# Tuning a minibinder against an iron ABC transporter ATP-binding protein

The starting design is an 88-residue minibinder with three strands and two helices, set against the iron ABC transporter ATP-binding protein of Candidatus Marsarchaeota group 2. All structures and changes in binding described here come from computation, not measurement.

Target sequence: MLISAIRVRLGGRLVLEDVGLEFTRGLNVILGPNGSGKTTLLRCIIGMLKPQAGNIRIEEGETSYAPAEYFGAEMSVLDVLLSGGSGRDYASYLEPFGLQAFLDRNFSSLSTGEKRMVLIAKALAEGDVVLMDEPTSGLDLKNQVKLRVILAGIKHKVIVASTHDITFAQGADRVTLLKSGRILAHGEAERVLTEELLTQLYEVRVRRVSVDGHTLFLT

Starting design: MKIKSKSEVYYWDDEDGRGVAWELFVEKDGEQLQFLRAVNGKNEVKKAKKIVKESLEYLEKPFEKEIKKVIKKAKKKLLKELKEIEKK

This is the structural model for those sequences.
């Protein structure tokens, strides 16, 4: 997927300005504070918003979306999945999350984390390009780690996740720093996730610490 | 009781490519459910219609009566819009 110099103005406000980048197979993370334009960029990618300038080139295929918020509907987990179509391999994407036994359960009875993982698995089964808005929101630490490992292992899809979670971004193949509608940096996670760039992104001091070969970011 | 819904189709066919996206959105008491999908490239409208039609088959499941009605109307609206695009 190639994004070339897009400009988006909403209600007289310039929300995206000269945004150009490439998302590739694997996990791509858009990292930035609230109001940076992350959600607007995802809406452009799926086709809900047409940029006033520039273009987006997507290969032939299907795009799915796992939203940041969800509805506690009185329907089975199976019905939630099948609402995207019955010809999908939902089982392949549920198994890593440990959710196969939940198919007959009421979706509203699931924990917040379980609901999120069902919706992510659904989106993964549906799209060749998979968009995720705040995928770690509402997850405990165990499920955050599980999600990172699962998504990092998927190399045949273009996964684009928007977040403000630096730890989640560390597991990505590529990271985009979006600040005030502009790309601050884009590239491999190790090269982009620096103290200097993250301090500039959030406008607070960010420290990078190495402990037993693990990189941590402290604020 | 507040139940809000939105259903829209977004279609493009230009120099940069062709595609269709659609949204089915339901909100009840501040909680939301959003189904947002797109198909790019060849046969995009036919593929979209098939997905939306298959989704209608699951509306008869044991949903809350008022939510079921809202979803059913939204899906019918989406199919109508997709059929109009296809006739062009």
């Amino acid at each position: 997927m190639l994004i070339s110099a897009i400009r988006v103005r909403l209600g007289g406000r310039l929300v995206l300005e000269d945004v150009g980048l490439e998302f590739t197979r694997g996990l791509n993370v858009i990292l930035g504070p609230n109001g940076s334009g992350k959600t607007t960029l995802l809406r452009c990618i799926i086709g809900m918003l047409k940029p006033q300038a520039g273009n987006i080139r997507i290969e032939e295929g299907e795009t799915s979306y796992a939203p940041a918020e969800y509805f506690g509907a009185e329907m089975s987990v199976l019905d939630v999945l099948l609402s995207g179509g019955s010809g999908r391999d939902y089982a392949s994407y549920l198994e890593p999350f440990g959710l196969q036994a939940f198919l007959d359960r009421n979706f509203s009875s699931l924990s917040t984390g379980e609901k999120r993982m069902v919706l992510i698995a659904k989106a993964l089964a549906e799209g060749d390009v998979v968009l995720m808005d705040e995928p770690t929101s509402g997850l405990d630490l165990k499920n955050q780690v599980k999600l990172r490992v699962i998504l990092a292992g998927i190399k045949h899809k273009v996964i684009v996740a928007s977040t403000h979670d630096i730890t989640f971004a560390q597991g990505a193949d590529r990271v985009t720093l979006l600040k005030s509608g502009r790309i601050l940096a884009h590239g491999e996670a190790e090269r982009v996730l620096t103290e200097e760039l993250l301090t500039q992104l959030y406008e607070v001091r960010v420290r990078r610490v190495s402990v037993d070969g693990h990189t941590l970011f402290l604020t | 009781m507040k139940i809000k819904s939105k259903s829209e189709v977004y279609y493009w066919d230009d120099e940069d490519g062709r595609g269709v996206a659609w949204e089915l959105f339901v909100e009840k008491d501040g909680e939301q459910l959003q189904f947002l999908r797109a198909v790019n490239g060849k046969n995009e409208v036919k593929k979209a219609k098939k997905i939306v039609k298959e989704s209608l088959e699951y509306l008869e499941k044991p949903f809350e009566k008022e939510i079921k009605k809202v979803i059913k109307k939204a899906k019918k609206k989406l199919l109508k819009e997709l059929k109009e695009i296809e006739k062009k």

The binder's third strand makes backbone hydrogen bonds from Gln32, Ala38 and Asn40 to target Phe71, Thr63 and Gly61, respectively. Its first strand rests on target Gly47 and Met48, and its first helix lies beside target Leu82 and Ser83. Each variant is built on and compared with the working design, the best so far.

## F63K

Problem: Binder Phe63, in a loop, grazes target Met75. What does lysine do here?

Solution: Predicted affinity is much lower, and no reliable binding pose emerges. So light a contact hardly explains this; the ring may support the binder's own fold.

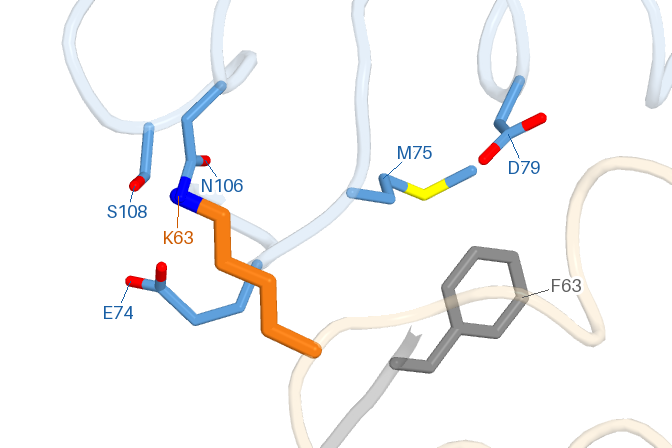
F63K on the working design's pose near target Met75 and Asp79, with the old side chain gray, the new one orange and target residues blue. Each close-up shows one of several predicted models, with close polar atoms joined by dashes; the text follows the consensus of the predictions, so the two can differ.

## K28L and K47I

Problem: Binder Lys28, on the second strand, lies against target Phe71, while Lys47, on the first helix, brushes target Glu60. What if both become hydrophobic?

Solution: The variant is predicted to bind far more weakly. Leu28 has no lasting target contact, Ile47 just reaches target Glu62, and binder Asp16 loses its salt bridge to target Arg57. Either replacement could be responsible.

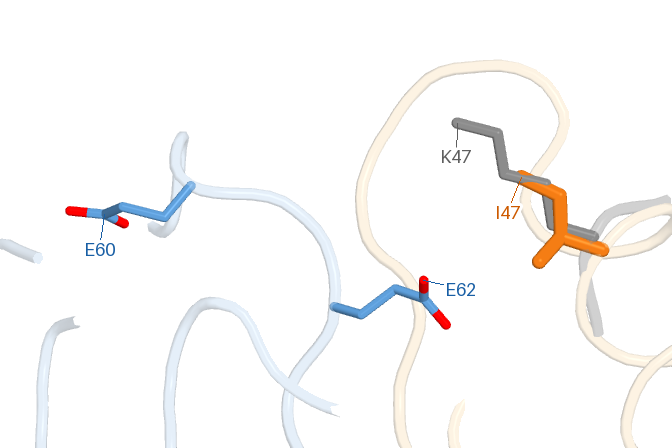
K47I beside target Glu60 and Glu62.

## A38N and K47L

Problem: Binder Ala38 sits against target Ile46 and pairs with the backbone of target Thr63; binder Lys47 skims target Glu60. How do asparagine and leucine, respectively, fare?

Solution: Predicted affinity falls steeply, and the binder's placement becomes uncertain. Asparagine may crowd the strand pairing, though its effect is not isolated.

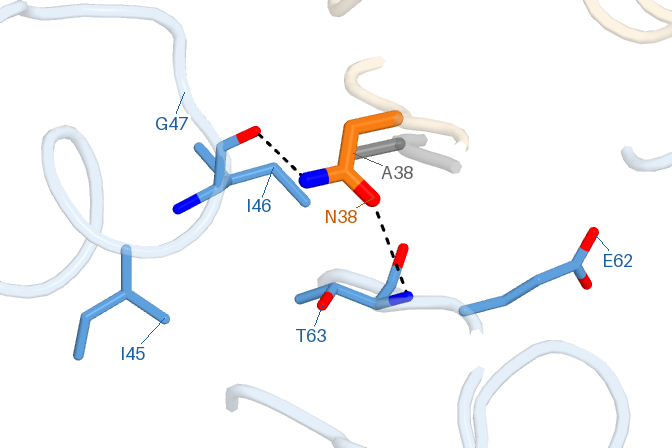
A38N near target Ile46 and Thr63.

## R37Y and A38N

Problem: Binder Arg37, on the third strand, forms salt bridges with target Glu62 and Glu126 and a hydrogen bond to the backbone of target Gly84. What follows when it becomes tyrosine and binder Ala38, against target Ile46, becomes asparagine?

Solution: Much weaker binding is predicted, with no dependable pose. Tyrosine cannot form salt bridges, but A38N also remains a suspect.

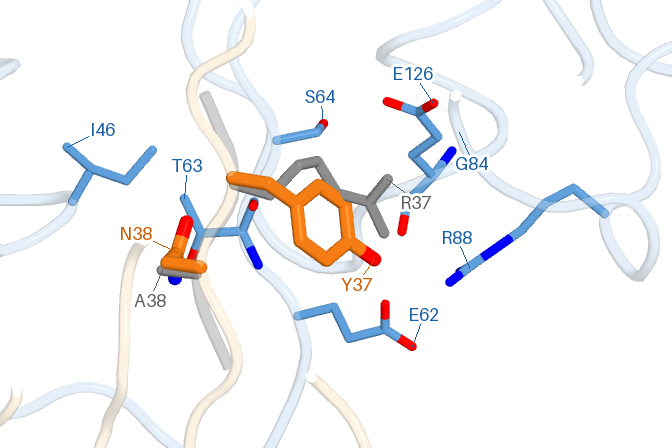
R37Y and A38N on the working design's pose, near target Ile46, Glu62 and Glu126.

## E54R and K61A

Problem: On the binder's first helix, Glu54 lightly meets target Gly85 and Ser86, and Lys61 grazes target Asp79. What comes of reversing the first charge and removing the second?

Solution: Predicted affinity is far lower, and the complex is poorly defined. These faint contacts do not explain the loss.

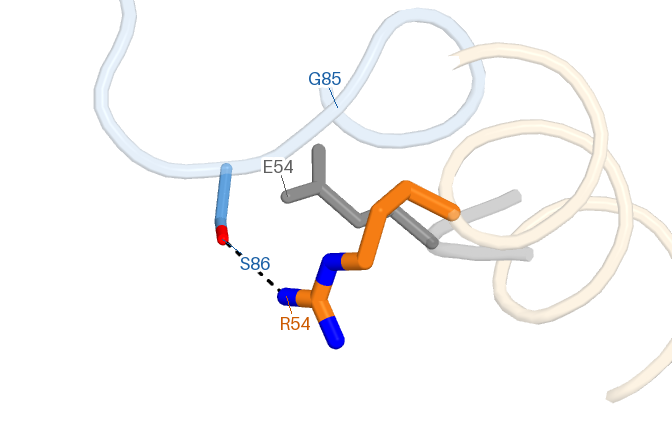
E54R beside target Gly85 and Ser86.

## V26I

Problem: Binder Val26, on the second strand, has no consistent target contact. Does one more carbon matter?

Solution: Predicted affinity is higher. Ile26 reaches target Phe71, and binder Lys42 settles against target Glu60. The longer side chain probably adds hydrophobic cover to the target's aromatic ring. V26I is the first replacement carried forward.

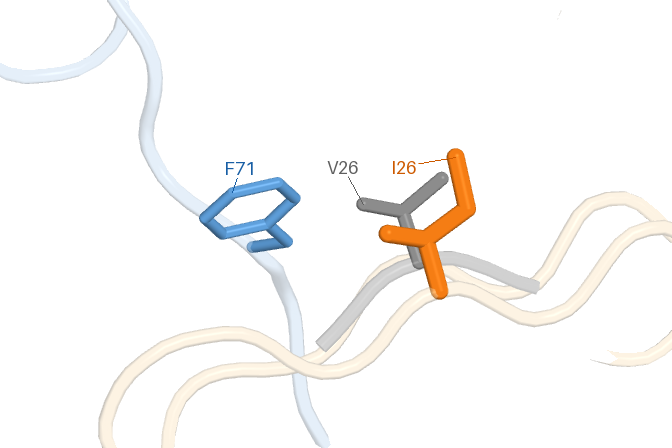
V26I beside target Phe71.

## Q32I and R37K

Problem: Binder Gln32 pairs with the backbone of target Phe71, and binder Arg37 bridges target Glu62 and Glu126. What happens with isoleucine and lysine in their places?

Solution: This variant is predicted to bind more weakly. Ile32 keeps the backbone bond, but Lys37 bridges only to target Glu126, and binder Ile67 loses contact with target Phe71. Lysine's single amine probably cannot serve as many partners as arginine's broad guanidinium group.

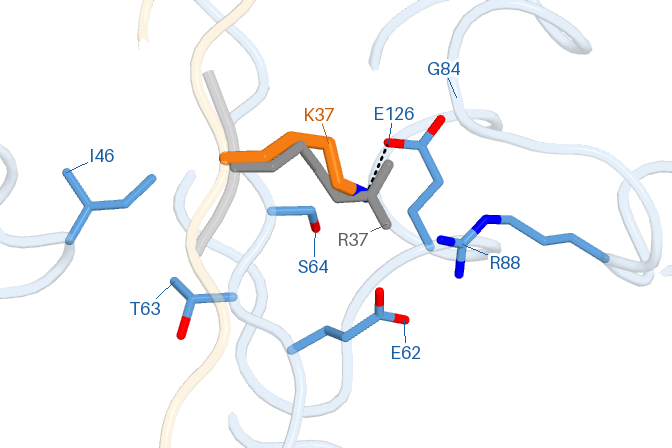
R37K among target Glu62, Gly84, Arg88 and Glu126.

## L36K and R37N

Problem: Binder Leu36, on the third strand, nestles among target Ile46, Met48 and Tyr65, next to the salt-bridging binder Arg37. How does a lysine and asparagine pair compare?

Solution: Predicted affinity drops sharply, leaving no trustworthy pose. Putting charge into a hydrophobic patch and removing it from an acidic one could both be costly.

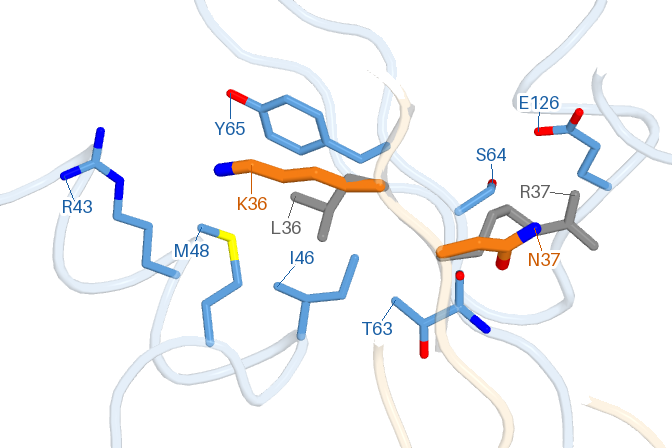
L36K and R37N on the working design's pose, near target Ile46, Met48, Tyr65 and Glu126.

## L33Y and R37K

Problem: Binder Leu33, on the third strand, leans on target Phe71. What if it becomes tyrosine while binder Arg37, between target Glu62 and Glu126, becomes lysine?

Solution: Predicted affinity is lower. Tyr33 still meets target Phe71, but Lys37 again lacks the bridge to target Glu62, and binder Glu54 loses a hydrogen bond to target Ser86. The shared R37K is the likelier cause, although it is never tested alone.

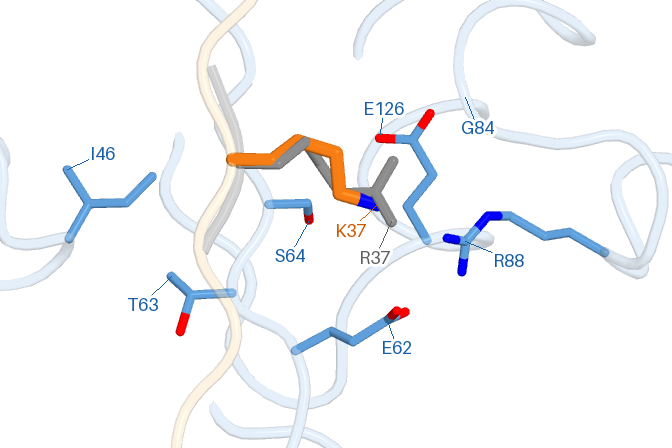
R37K with target Glu62, Ser64 and Glu126.

## Q32E and Y58H

Problem: Binder Gln32 bonds to the backbone of target Phe71, and Tyr58, on the first helix, covers target Leu82 and Ser83. What do glutamate and histidine change?

Solution: Weaker binding is predicted. Glu32 loses the backbone bond and sits near target Glu69, His58 keeps only target Leu82, and binder Lys42 leaves target Glu60. Charge repulsion and the smaller ring may both contribute.

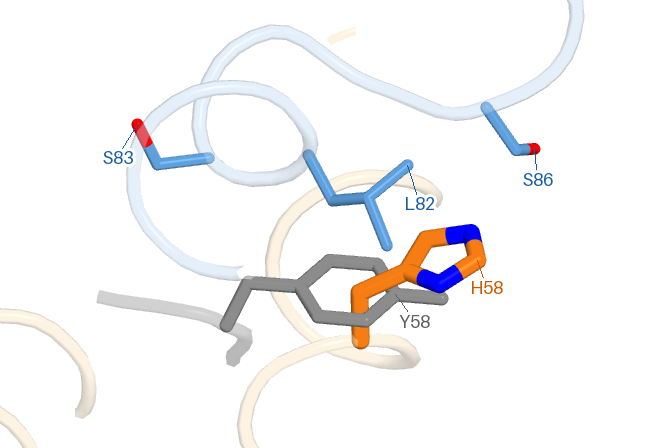
Y58H near target Leu82, Ser83 and Ser86.

## F35H

Problem: Binder Phe35, on the third strand, rests against target Ser83. How does histidine's ring compare?

Solution: Predicted affinity is much lower, and the binder cannot be placed with confidence. This lone replacement suggests that the larger, nonpolar ring matters, whether for the interface or the binder's core.

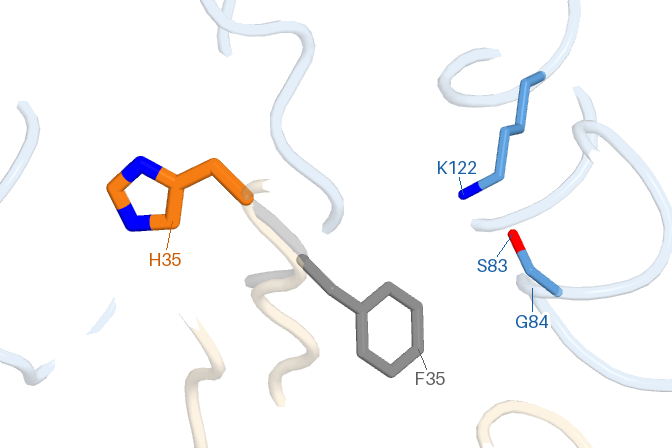
F35H on the working design's pose, near target Ser83, Gly84 and Lys122.

## Y10Q and W22F

Problem: Binder Tyr10, on the first strand, touches target Met48; Trp22, on the second, has no stable target contact. What results from shrinking both?

Solution: The variant is predicted to bind more tightly. Gln10 retains target Met48 and Phe22 grazes it. Binder Glu8 and Ala21 now meet that methionine too, and Ala21 also reaches target Gly47. Less bulk may let the sheet sit closer, though neither replacement can be credited alone. Both join the working design.

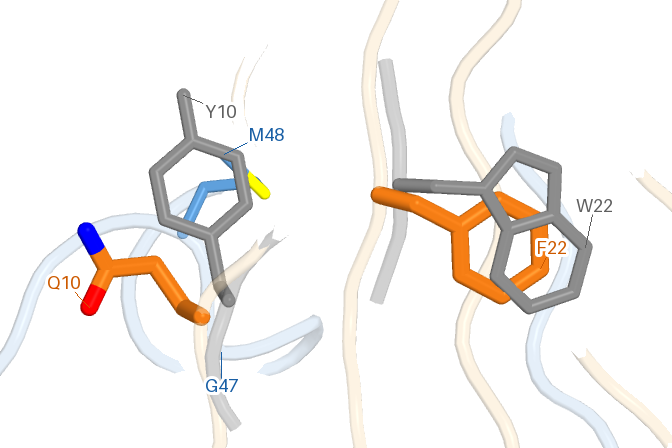
Y10Q and W22F beside target Gly47 and Met48.

## W12N and K42H

Problem: Binder Trp12, on the first strand, lies over target Gly47, and binder Lys42, in a loop, brushes target Glu60. What is the effect of asparagine and histidine?

Solution: Far weaker binding is predicted, without a well-defined pose. Glycine leaves backbone exposed for a flat ring to cover, so losing tryptophan is a plausible cause.

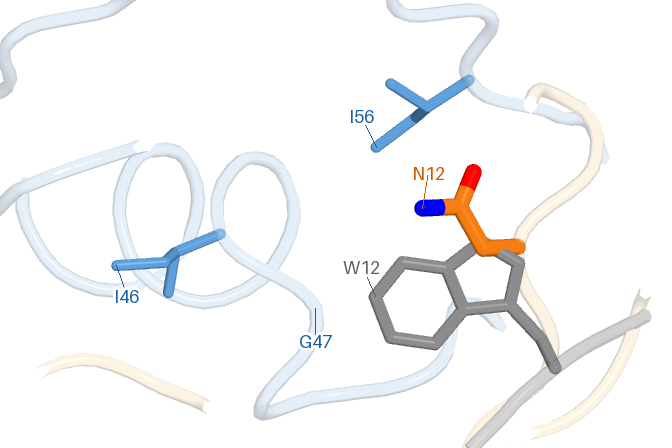
W12N on the working design's pose, near target Ile46, Gly47 and Ile56.

## Q34K and L36F

Problem: On the binder's third strand, Gln34 touches target Tyr65, and Leu36 touches target Ile46, Met48 and Tyr65. How do lysine and phenylalanine fare?

Solution: Predicted affinity is far lower. Lys34 only skims target Pro67, while Phe36 keeps target Ile46 and Tyr65 but loses Met48. A rigid ring may fit this patch poorly, and losing the glutamine's contact may also count.

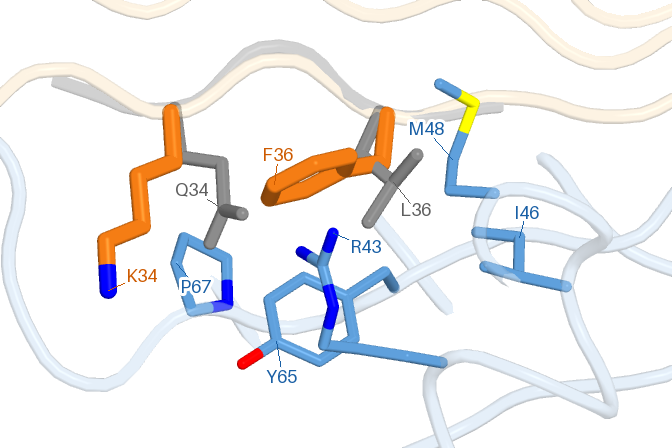
Q34K and L36F near target Ile46, Met48, Tyr65 and Pro67.

## D16I and P62F

Problem: Binder Asp16, in a loop, touches target Asn55 and forms a salt bridge with target Arg57. Binder Pro62, ending the first helix, meets target Met75. What do isoleucine and phenylalanine bring?

Solution: Tighter binding is predicted. Ile16 lies against target Asn55 and Arg57, with a backbone hydrogen bond to the latter. Phe62 spans target Met75 and Asp79, and binder Tyr58 gains a hydrogen bond to that aspartate. Added packing or a more accommodating backbone may outweigh the lost salt bridge. Both replacements are carried forward.

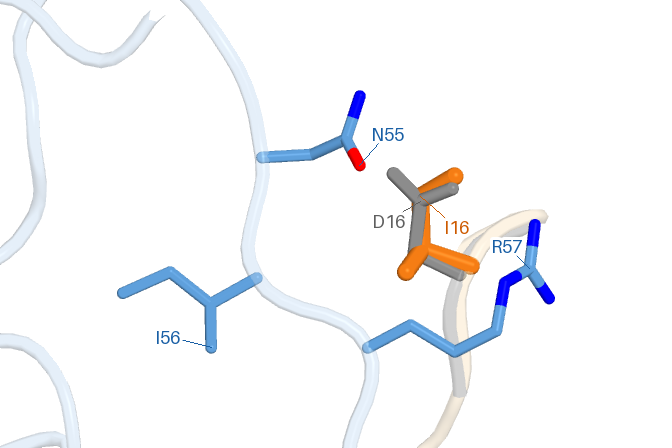
D16I beside target Asn55, Ile56 and Arg57.

## A38S and K42H

Problem: Binder Ala38 contacts target Ile46 and Thr63, and binder Lys42 rests on target Glu60. What happens with serine and histidine?

Solution: Predicted affinity is about the same. Ser38 keeps alanine's contacts and adds a hydrogen bond to the backbone of target Ile46; His42 forms one with target Glu60. Binder Phe63 loses target Ala73. The new bonds may merely replace bonds to water, and the tolerance of K42H points toward W12N as the cause of that earlier pair's loss. Neither replacement is kept.

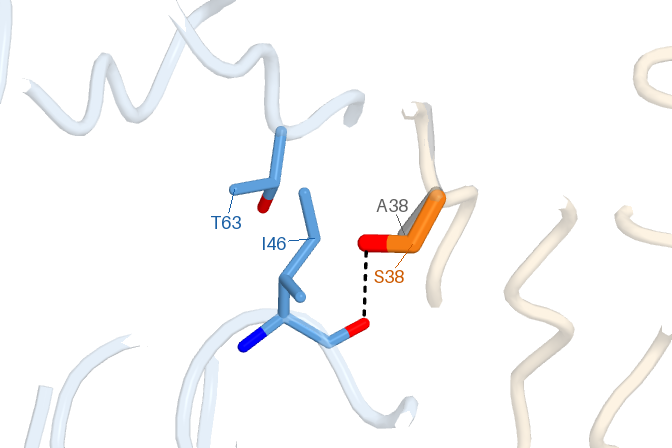
A38S near target Ile46 and Thr63.

## I16H and F62A

Problem: Binder Ile16 contacts target Asn55 and Arg57, and binder Phe62 covers target Met75 and Asp79. How do histidine and alanine compare?

Solution: Predicted binding hardly changes. His16 keeps only target Asn55, and Ala62 only target Met75. Binder Tyr58 loses its hydrogen bond to target Asp79, while binder Val39 gains contact with target Glu62. The earlier gain may therefore owe more to removing aspartate or proline than to adding hydrophobic bulk. The working design stands.

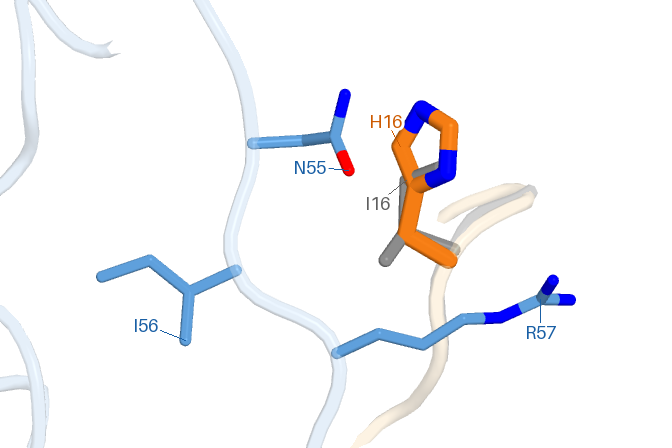
I16H beside target Asn55 and Arg57.

## L59K

Problem: Binder Leu59, on the first helix, sits against target Met75 and Ser83. What does a positive charge do here?

Solution: Predicted affinity is essentially unchanged. Lys59 forms hydrogen bonds with target Ser83, but leaves target Met75 and approaches the like-charged target Lys122. These effects plausibly cancel, and leucine stays.

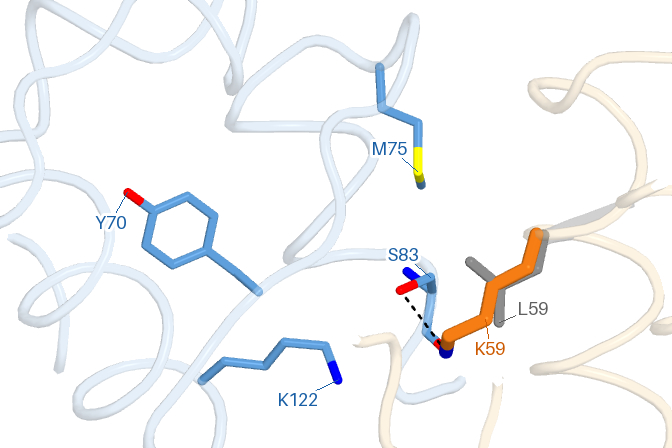
L59K among target Tyr70, Met75, Ser83 and Lys122.

## What the target wants from a binder

The best design overall carries Y10Q, D16I, W22F, V26I and P62F. Its interface is confidently modelled, and it is predicted to bind far more tightly than the start.

Final design: MKIKSKSEVQYWDDEIGRGVAFELFIEKDGEQLQFLRAVNGKNEVKKAKKIVKESLEYLEKFFEKEIKKVIKKAKKKLLKELKEIEKK

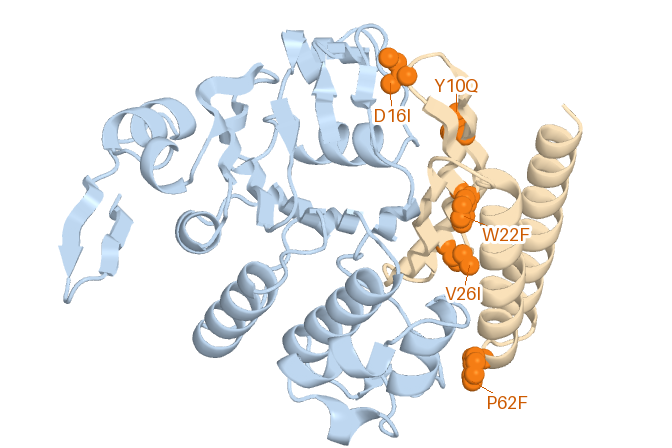
The whole final complex, with the target pale blue, the binder pale orange and side chains that differ from the start as orange spheres.

The predictions favor a third strand that pairs with the target backbone and presents phenylalanine at binder position 35, leucine at 36 for target Ile46, Met48 and Tyr65, arginine at 37 for target Glu62 and Glu126, and a small alanine or serine at 38. Around it, they favor binder Ile26 against target Phe71, the aromatic binder residues Trp12 and Phe63, and the binder's slimmer Gln10 and Phe22 together near target Met48. Binder positions 16, 42, 59 and 62 accept varied side chains, though the pairing of Asp16 with Pro62 is less favorable.

The predictions argue against histidine at binder position 35 and lysine at 63. With less certainty, because these replacements come in pairs, they also discourage glutamate at 32 near target Glu69, lysine or phenylalanine at 36, giving up arginine at 37, asparagine at 38 and histidine at 58.